Q: The target is a type II toxin-antitoxin system RelE/ParE family toxin from Gammaproteobacteria.

Target sequence: MGNQSTTIRITKTFDNTVDSAISHLALYTNEDDVIDRVIALINHFETHVLDNPYIYSRCIELTQLGVASVREFNYDGFRILYEVQKNRDDSLTIEVLLLLLQNQSIQNQLIEHCLLYK

Starting nanobody: QVQLQESGGGLVQPGGSLRLSCAASGLTLDDYNMGWFRQAPGKEREFVAMIFSRRGLTDYADSVKGRFTISRDNGKNTVYLQMDSLKPEDTAVYYCAALDPYYLQKRREEAYQSWGQGTQVTVSS

Predicted complex (target, then binder):
């Protein structure tokens, strides 16, 4: 097994789901506190998923729809959906797909964000 | 060709303030996450602060949170680090760096694509 480096990539769609989550939660609480929670989420995700990309369980909703490649990181009422891609040189790329609140429908978020952005 | 140039370092007494600047060319600040790192003599380079390209979100190392403020002026294509309540342990060479906003590992120096040459900050009586 050669040297393995891991990168974490996001999309414009993920960025937009972060914005949507902040805007939604800021209706109910102080926006700076919401931003602090989101930064903490990103930092915890970065730390834990770089060390072990496969540690978190597959997303049950997507697995039941026939998509078994998506994993789910849960922290502080947030869900990060991501995939692990093995590159040609055996390095790993973590593709971060969506940020959801725990009560949000994946289908609604895909419709809202995938119709406008990739 | 991307170039980052830091300025504003110097000698300051404990409790004092400095403002570092990082002028960028060859990139537009809106398209990058911009960070500051520092390296004290004999130590590894460590994360200080980062400002995201979107929404102006910021992240700070625990050791500087509440004392340092990162900001940007897109009109001048410049990132700033306002350093208040400086302590001797803040003595270091400070580096500006640019991160492709589609990479999330923002606290790891290995993730950053472009670096400045650094500016010395010395906090001493």
């Amino acid at each position: 097994m050669g040297n393995q480096s891991t990168t974490i990539r996001i999309t414009k769609t993920f960025d937009n789901t972060v914005d949507s989550a902040i805007s939604h939660l800021a209706l109910y609480t102080n926006e700076d506190d919401v931003i602090d929670r989101v930064i903490a989420l990103i930092n915890h995700f970065e730390t834990h998923v770089l060390d072990n990309p496969y540690i978190y369980s597959r997303c049950i909703e997507l697995t039941q729809l026939g998509v078994a490649s998506v994993r789910e990181f849960n922290y502080d009422g947030f869900r990060i959906l991501y995939e692990v891609q093995k590159n040609r040189d055996d390095s790993l790329t973590i593709e971060v797909l969506l940020l959801l609140l725990q009560n949000q429908s994946i289908q609604n978020q895909l419709i809202e964000h995938c119709l406008l952005y990739k | 060709q991307v170039q980052l140039q830091e300025s504003g370092g110097g000698l300051v007494q404990p409790g004092g303030s400095l403002r570092l600047s990082c002028a960028a060319s060859g990139l537009t600040l809106d398209d990058y996450n911009m960070g500051w790192f520092r390296q004290a003599p004999g130590k590894e380079r460590e994360f200080v602060a980062m400002i995201f390209s979107r929404r102006g979100l910021t992240d700070y190392a625990d050791s500087v949170k509440g004392r340092f403020t990162i900001s940007r002026d897109n009109g001048k294509n410049t990132v700033y680090l306002q350093m208040d309540s400086l302590k001797p342990e803040d003595t270091a060479v400070y580096y500006c760096a640019a991160l492709d906003p589609y990479y999330l590992q923002k606290r790891r120096e290995e993730a950053y694509q472009s670096w400045g040459q650094g500016t010395q900050v010395t906090v001493s009586s």

A: The structures and binding effects described here are plausible, but they are computed rather than measured.

Q: Numbering sequentially along each chain, the first trial changes the binder's leucine 104 to arginine. This CDR3 leucine pairs its backbone with the target's Ile8 and nestles among Ile8, Ile10, Ile42 and Phe45. What happens?

A: Predicted binding is greatly reduced, and no reliable complex emerges. The site is a hydrophobic patch between a strand and a helix, where burying a charge is probably costly.

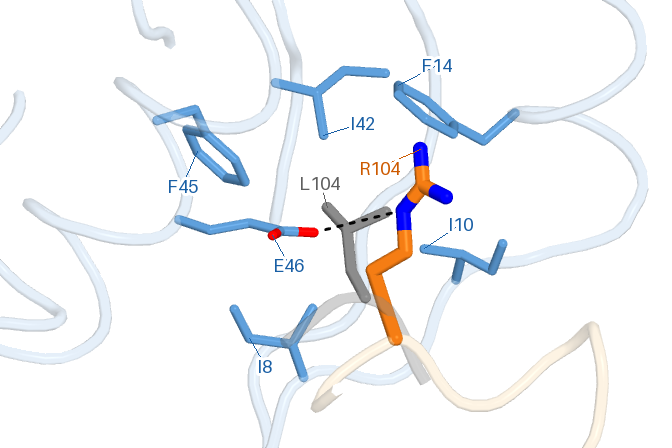
Leucine 104 to arginine near the target's Ile8, Ile10, Ile42 and Phe45, with the old side chain gray, the new one orange and target residues blue. These views use one predicted model apiece and draw its polar contacts as dashes; the text goes by what most predictions agree on, which may be fewer bonds.

Q: What about leucine 104 to proline together with leucine 57 to aspartate? Leu57, in CDR2, rests against the target's helical Ile35 and Ile39.

A: The pair scores far below the starting design, with no dependable placement on the target. Proline lacks the backbone NH used in strand pairing, and aspartate brings charge to a greasy surface. Either could be responsible.

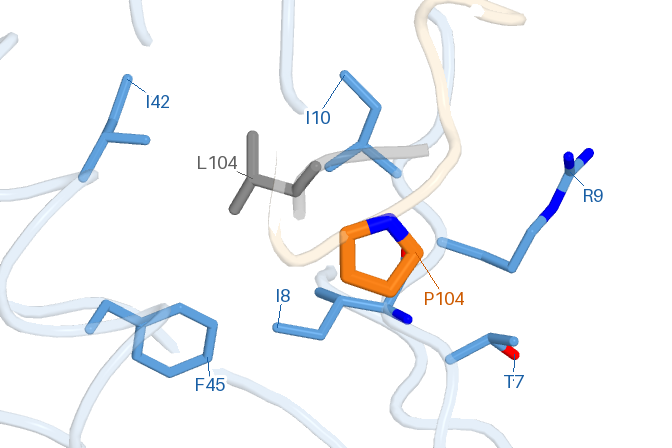
Leucine 104 to proline, laid onto the earlier design's pose, near the target's Ile8, Ile10, Ile42 and Phe45.

Q: The binder's Asp59, in CDR2, contacts the target's Ile39 and hydrogen bonds to Asn43. How does aspartate 59 to asparagine fare?

A: Predicted binding is sharply reduced, and the binding position becomes uncertain. The charge may matter, but the contacts do not explain so large an effect from so similar a residue.

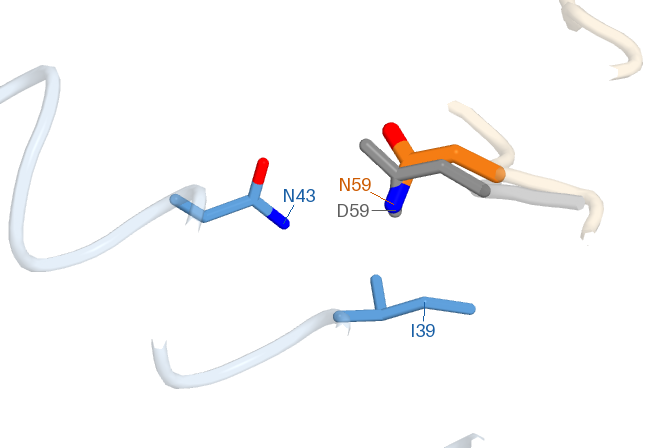
Aspartate 59 to asparagine, beside the target's Ile39 and Asn43.

Q: Next is phenylalanine 52 to tryptophan, in CDR2, where the old ring leans on the target's Ile39.

A: This scores below the starting design. Tryptophan reaches Ile42 as well as Ile39, but the binder's Tyr102 loses side-chain contact with the target's Ile10 and Thr11, and its Lys106 loses a backbone hydrogen bond to Glu46. The larger ring may nudge CDR3 out of place.

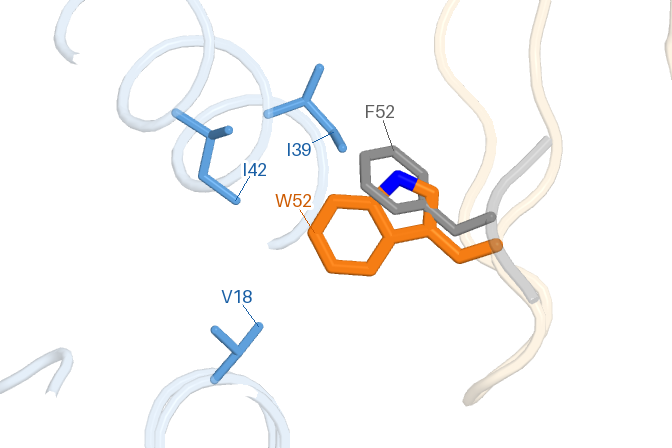
Phenylalanine 52 to tryptophan, with the target's Val18, Ile39 and Ile42.

Q: Suppose phenylalanine 52 to tyrosine is combined with aspartate 59 to asparagine, changing two residues that touch the target's Ile39?

A: Predicted binding is reduced relative to the start. Tyr52 only grazes Ile39 and Ile42, while Asn59 keeps the aspartate's contacts, so asparagine can fit here. The binder's Arg55 gains a hydrogen bond to the target's Ser23, but its Asp100 loses a salt bridge to Arg9 and its Tyr102 loosens against Ile10. Tyrosine's own effect is not isolated.

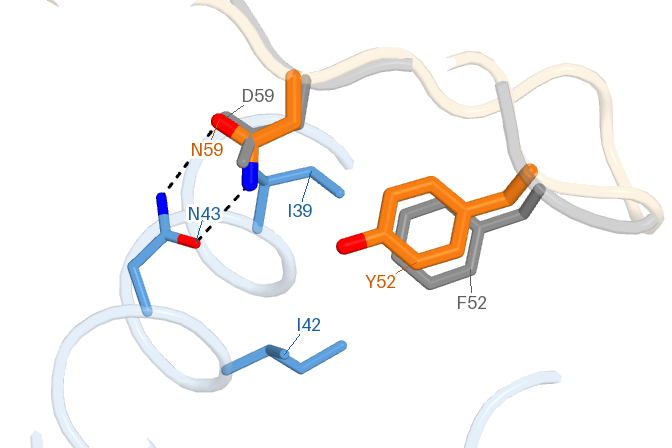
Phenylalanine 52 to tyrosine and aspartate 59 to asparagine, with the target's Ile39, Ile42 and Asn43.

Q: Another trial pairs leucine 57 to methionine with lysine 106 to tyrosine. Leu57 covers the target's Ile35 and Ile39; Lys106, in CDR3, hydrogen bonds to Asn43 and holds Glu46 by a salt bridge and a backbone hydrogen bond.

A: Predicted binding is improved, and both replacements carry forward into the best design so far. Methionine still covers both isoleucines, and tyrosine keeps the bond to Asn43 while giving up Glu46. The binder's Arg54 and Arg55 engage the target's Asp19 more fully, and Arg55 bonds to Ser23, though the Asp100 salt bridge and Arg107's backbone bond to Glu46 disappear. CDR2 may settle better against the target, but neither replacement can be credited alone.

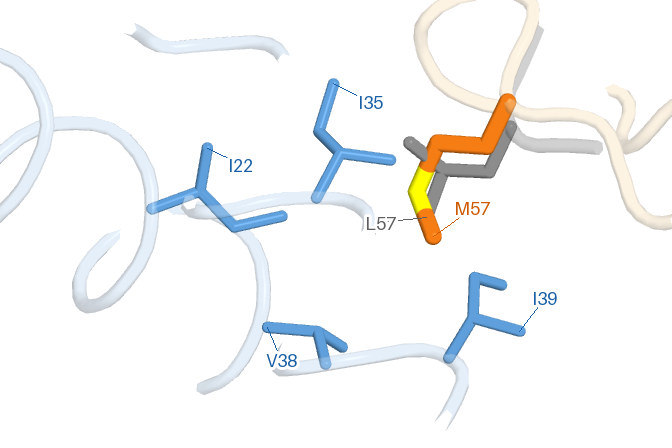
Leucine 57 to methionine, among the target's Ile22, Ile35, Val38 and Ile39.

Q: In that design, CDR3's Arg107 hydrogen bonds to the target's Asn43. What does arginine 107 to isoleucine do?

A: It scores below the best design so far. Isoleucine cannot make that bond and merely brushes Asn43, which likely contributes. The binder's Arg54 also sits near the target's similarly charged Lys12.

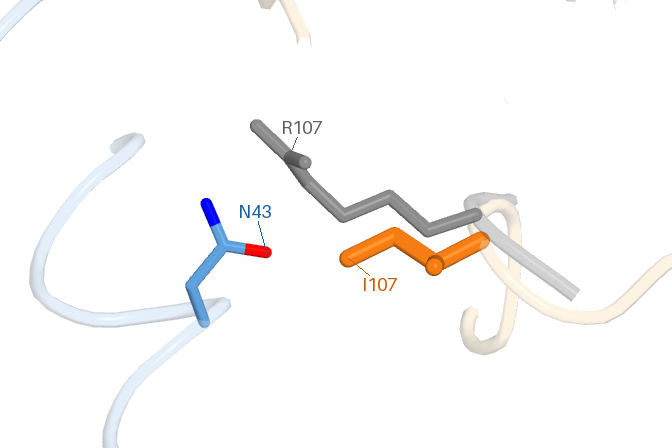
Arginine 107 to isoleucine, next to the target's Asn43.

Q: And alanine 111 to lysine? This CDR3 alanine has no lasting contact with the target.

A: The variant scores above the best design so far and takes its place. Lysine hydrogen bonds to the target's Thr7 and the backbone of Thr6. Its length apparently lets it reach polar groups at the start of the strand that alanine leaves unused.

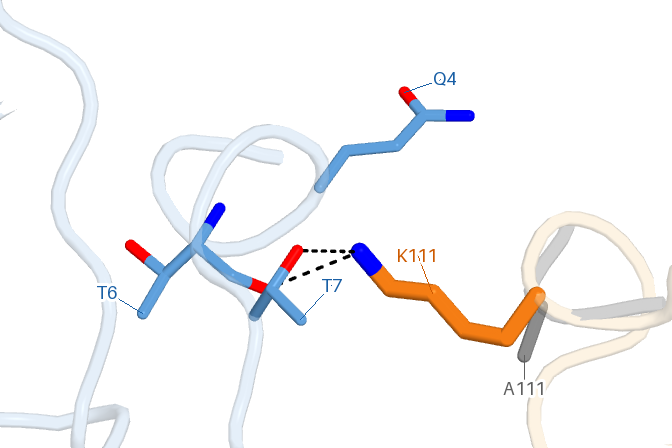
Alanine 111 to lysine, with the target's Gln4, Thr6 and Thr7.

Q: What of leucine 104 to phenylalanine, in the patch formed by the target's Ile8, Ile10, Ile42 and Phe45?

A: Predicted binding is reduced. The ring keeps leucine's contacts and adds the target's Phe14, but the binder's neighboring Tyr103 comes away from Arg9. Size and shape seem to matter here along with hydrophobicity.

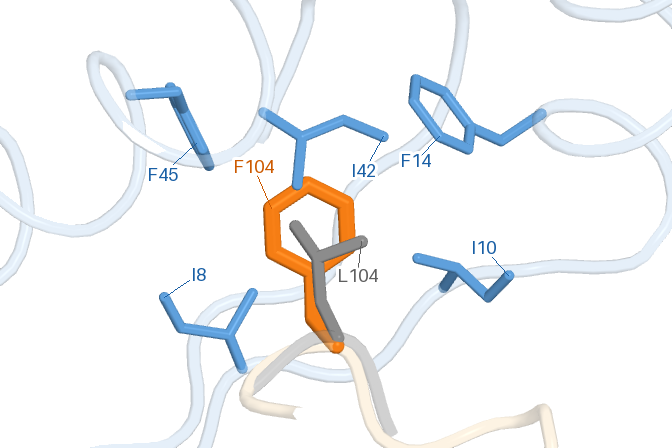
Leucine 104 to phenylalanine, among the target's Ile8, Ile10, Phe14, Ile42 and Phe45.

Q: The binder's Tyr106 hydrogen bonds to the target's Asn43. How does tyrosine 106 to isoleucine compare?

A: Predicted binding is essentially unchanged, and tyrosine stays. Isoleucine makes only slight contact with Ile42 and Asn43, while the binder's Arg108 gains a salt bridge to the target's Glu46, perhaps offsetting the lost bond.

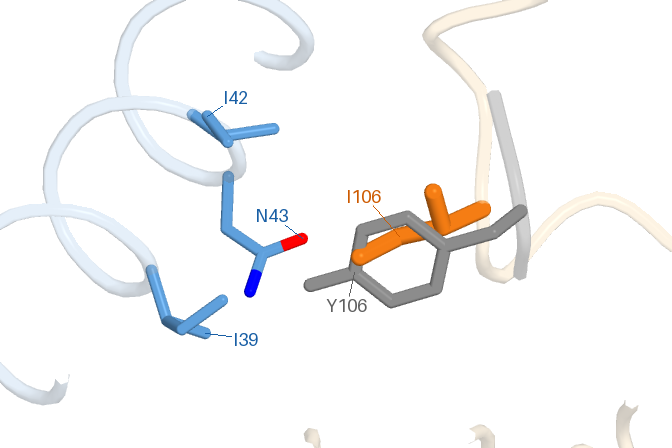
Tyrosine 106 to isoleucine, near the target's Ile39, Ile42 and Asn43.

Q: And tyrosine 106 to glutamate, at the same contact with Asn43?

A: That scores far below the best design so far, without a trustworthy pose. A negative charge here may be repelled by the target's Glu46, which the original lysine paired with.

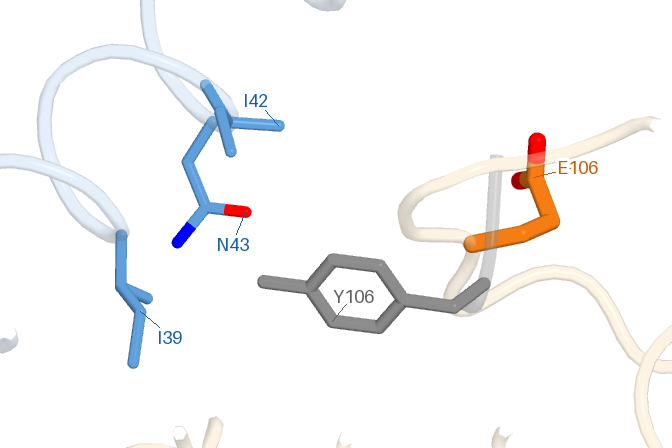
Tyrosine 106 to glutamate, near the target's Ile39, Ile42 and Asn43.

Q: What about tyrosine 106 to phenylalanine, which removes just the hydroxyl from that Asn43 partner?

A: Here predicted binding is reduced. The ring skims Ile42 and Asn43 without a hydrogen bond, and the binder's Arg54 lies near the target's Lys12. Isoleucine also lacks the bond, so the difference may be that this variant gains no compensating salt bridge.

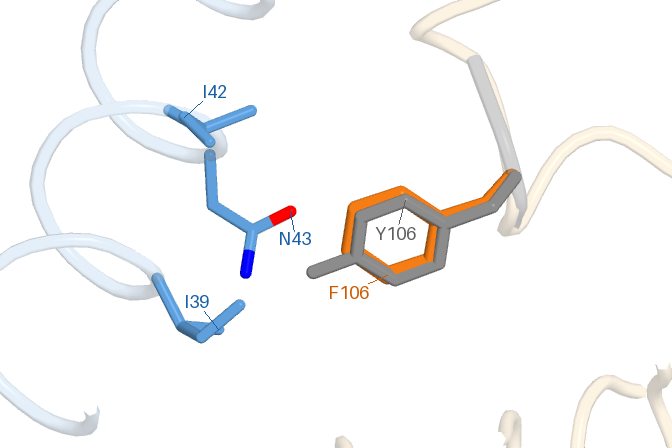
Tyrosine 106 to phenylalanine, near the target's Ile39, Ile42 and Asn43.

Q: Returning to the ring against the target's Ile39, what does phenylalanine 52 to arginine give?

A: It scores about level with the best design so far and is not kept. Arginine trades Ile39 for a salt bridge with the target's Asp15, while the binder's Met57 adds Val38 and its Arg108 pairs with Glu46. The gains and loss appear to balance.

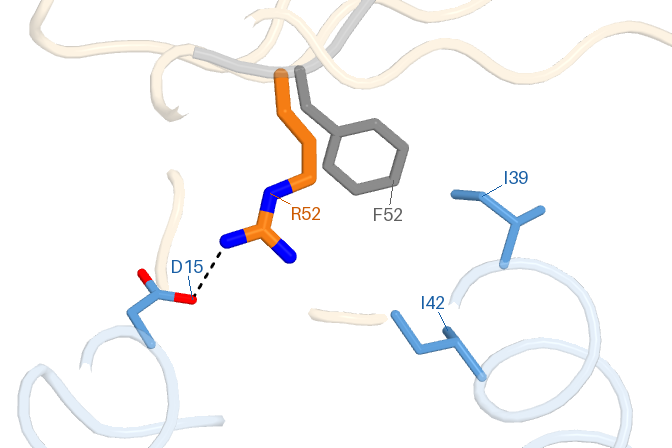
Phenylalanine 52 to arginine, with the target's Asp15, Ile39 and Ile42.

Q: CDR3's Tyr103 lies across Thr7 and Arg9 on the target's strand. What follows from tyrosine 103 to isoleucine?

A: Predicted binding is improved, making this the best design so far. Isoleucine only lightly touches Ile8 and Arg9, so contacts do not explain the gain. Beta-branched residues favor extended backbones, which might steady the strand pairing on either side.

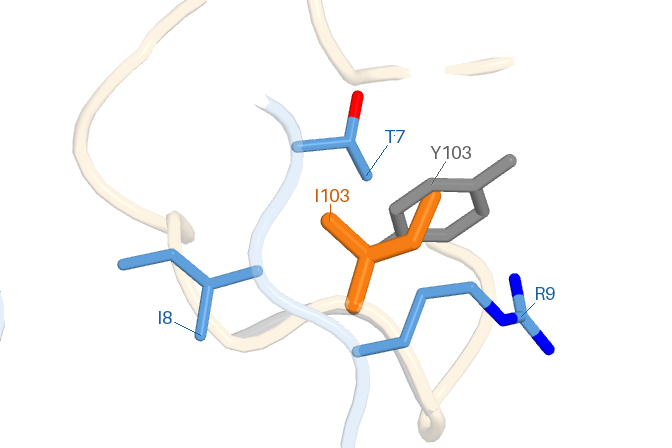
Tyrosine 103 to isoleucine, facing the target's Thr7, Ile8 and Arg9.

Q: Next comes aspartate 59 to glutamine, at the contact with the target's Ile39 and Asn43.

A: This scores below the best design so far. Glutamine still meets Ile39 but loses the bond to Asn43, and the binder's Phe52 and Met57 both leave Ile39. Although its Ile103 gains the target's Thr7, the longer side chain seems to unsettle CDR2.

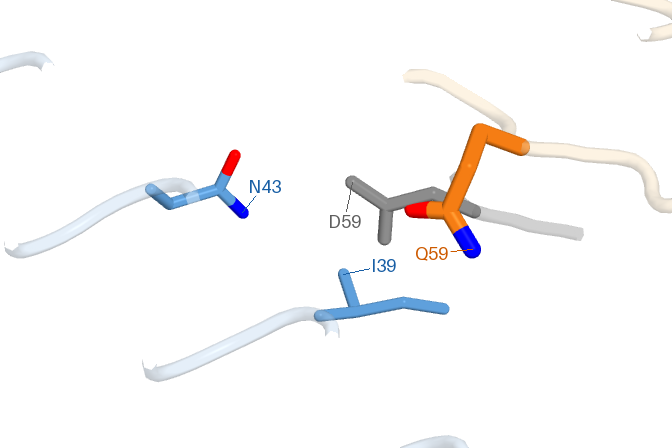
Aspartate 59 to glutamine, beside the target's Ile39 and Asn43.

Q: What about tyrosine 102 to phenylalanine with isoleucine 103 to glycine? In CDR3, Tyr102 pairs its backbone with the target's Ile10 and contacts Ile10, Thr11 and Lys12, while Ile103 brushes Ile8 and Arg9.

A: Together they reduce predicted binding. Phe102 keeps the backbone bond but shifts its contact to Arg9, and Gly103 makes little contact. The binder's Leu104 loses its backbone bond to Ile8 and its contact with Phe45, and its Lys111 lets go of Thr6. Glycine's flexibility could fray the pairing, though the two effects cannot be separated.

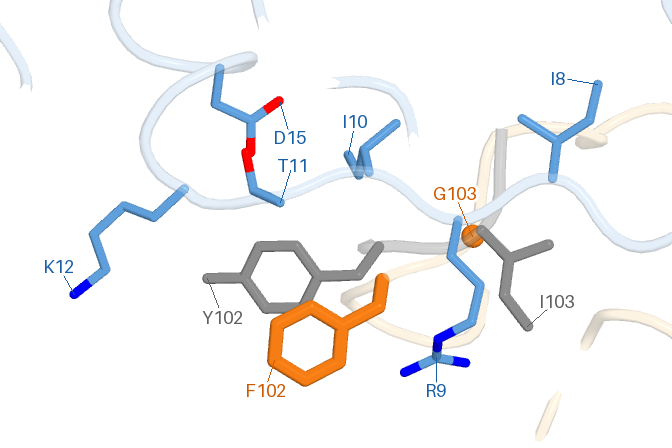
Tyrosine 102 to phenylalanine and isoleucine 103 to glycine, along the target's Ile8, Arg9, Ile10, Thr11 and Lys12.

Q: CDR3's Pro101 scarcely reaches the target's Ile10. Does proline 101 to leucine matter?

A: Predicted binding is about the same, so proline remains. Leucine is similarly remote from Ile10, suggesting that this side chain contributes little directly.

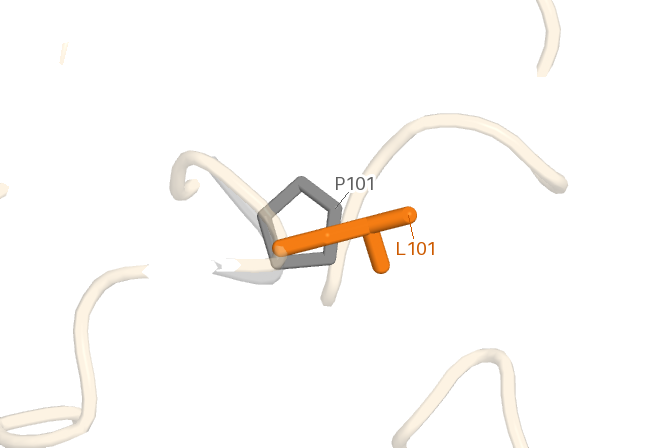
Proline 101 to leucine, with no target residue near enough to be drawn.

Q: And glutamine 105 to glycine? This CDR3 glutamine hydrogen bonds to the backbone of the target's Thr6 and Ile8 and lies against Thr7, Ile8 and Glu46.

A: It scores far below the best design so far. Glycine retains only a faint contact with Glu46, while the binder's Phe52 loses Ile39 and its Lys111 loses Thr7. Glutamine likely anchors the loop between the target's strand and helix.

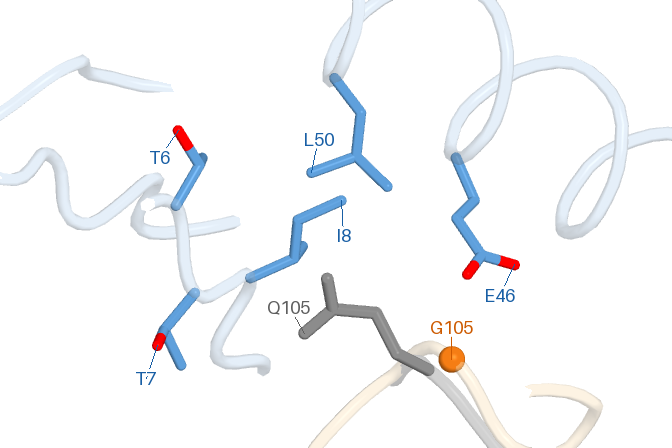
Glutamine 105 to glycine, with the target's Thr6, Thr7, Ile8, Glu46 and Leu50.

Q: Which design is best overall?

A: The one carrying leucine 57 to methionine, tyrosine 103 to isoleucine, lysine 106 to tyrosine and alanine 111 to lysine. It scores far above the start, with a confidently predicted interface.

Final sequence: QVQLQESGGGLVQPGGSLRLSCAASGLTLDDYNMGWFRQAPGKEREFVAMIFSRRGMTDYADSVKGRFTISRDNGKNTVYLQMDSLKPEDTAVYYCAALDPYILQYRREEKYQSWGQGTQVTVSS

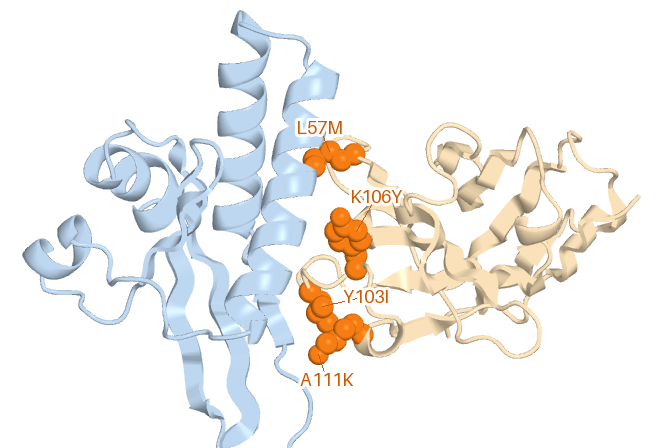
The final complex, with the target pale blue, the binder pale orange and the side chains that differ from the start as orange spheres.

Q: What does this target want from a binder?

A: The predictions favor a CDR3 that runs along the target's strand, with binder residues 102 and 104 bonding to the backbone of Ile10 and Ile8. They prefer leucine at 104 in the hydrophobic patch, glutamine at 105 and lysine at 111 for hydrogen bonds around Thr6 to Ile8, and isoleucine over tyrosine at 103. Position 106 accepts tyrosine or isoleucine, and 107 does better with arginine than isoleucine.

In CDR2, they favor aspartate at 59 facing the target's Asn43, methionine at 57 over Ile35 and Ile39, and phenylalanine or arginine at 52. The binder's Arg54 and Arg55, never varied, meet the acidic helical surface around Asp15, Asp19 and Glu31.

They disfavor positive charge at 104, negative charge at 106, larger rings at 52 or 104, amides at 59, and designs with glycine or proline at 103 to 105, where the loop grips the strand.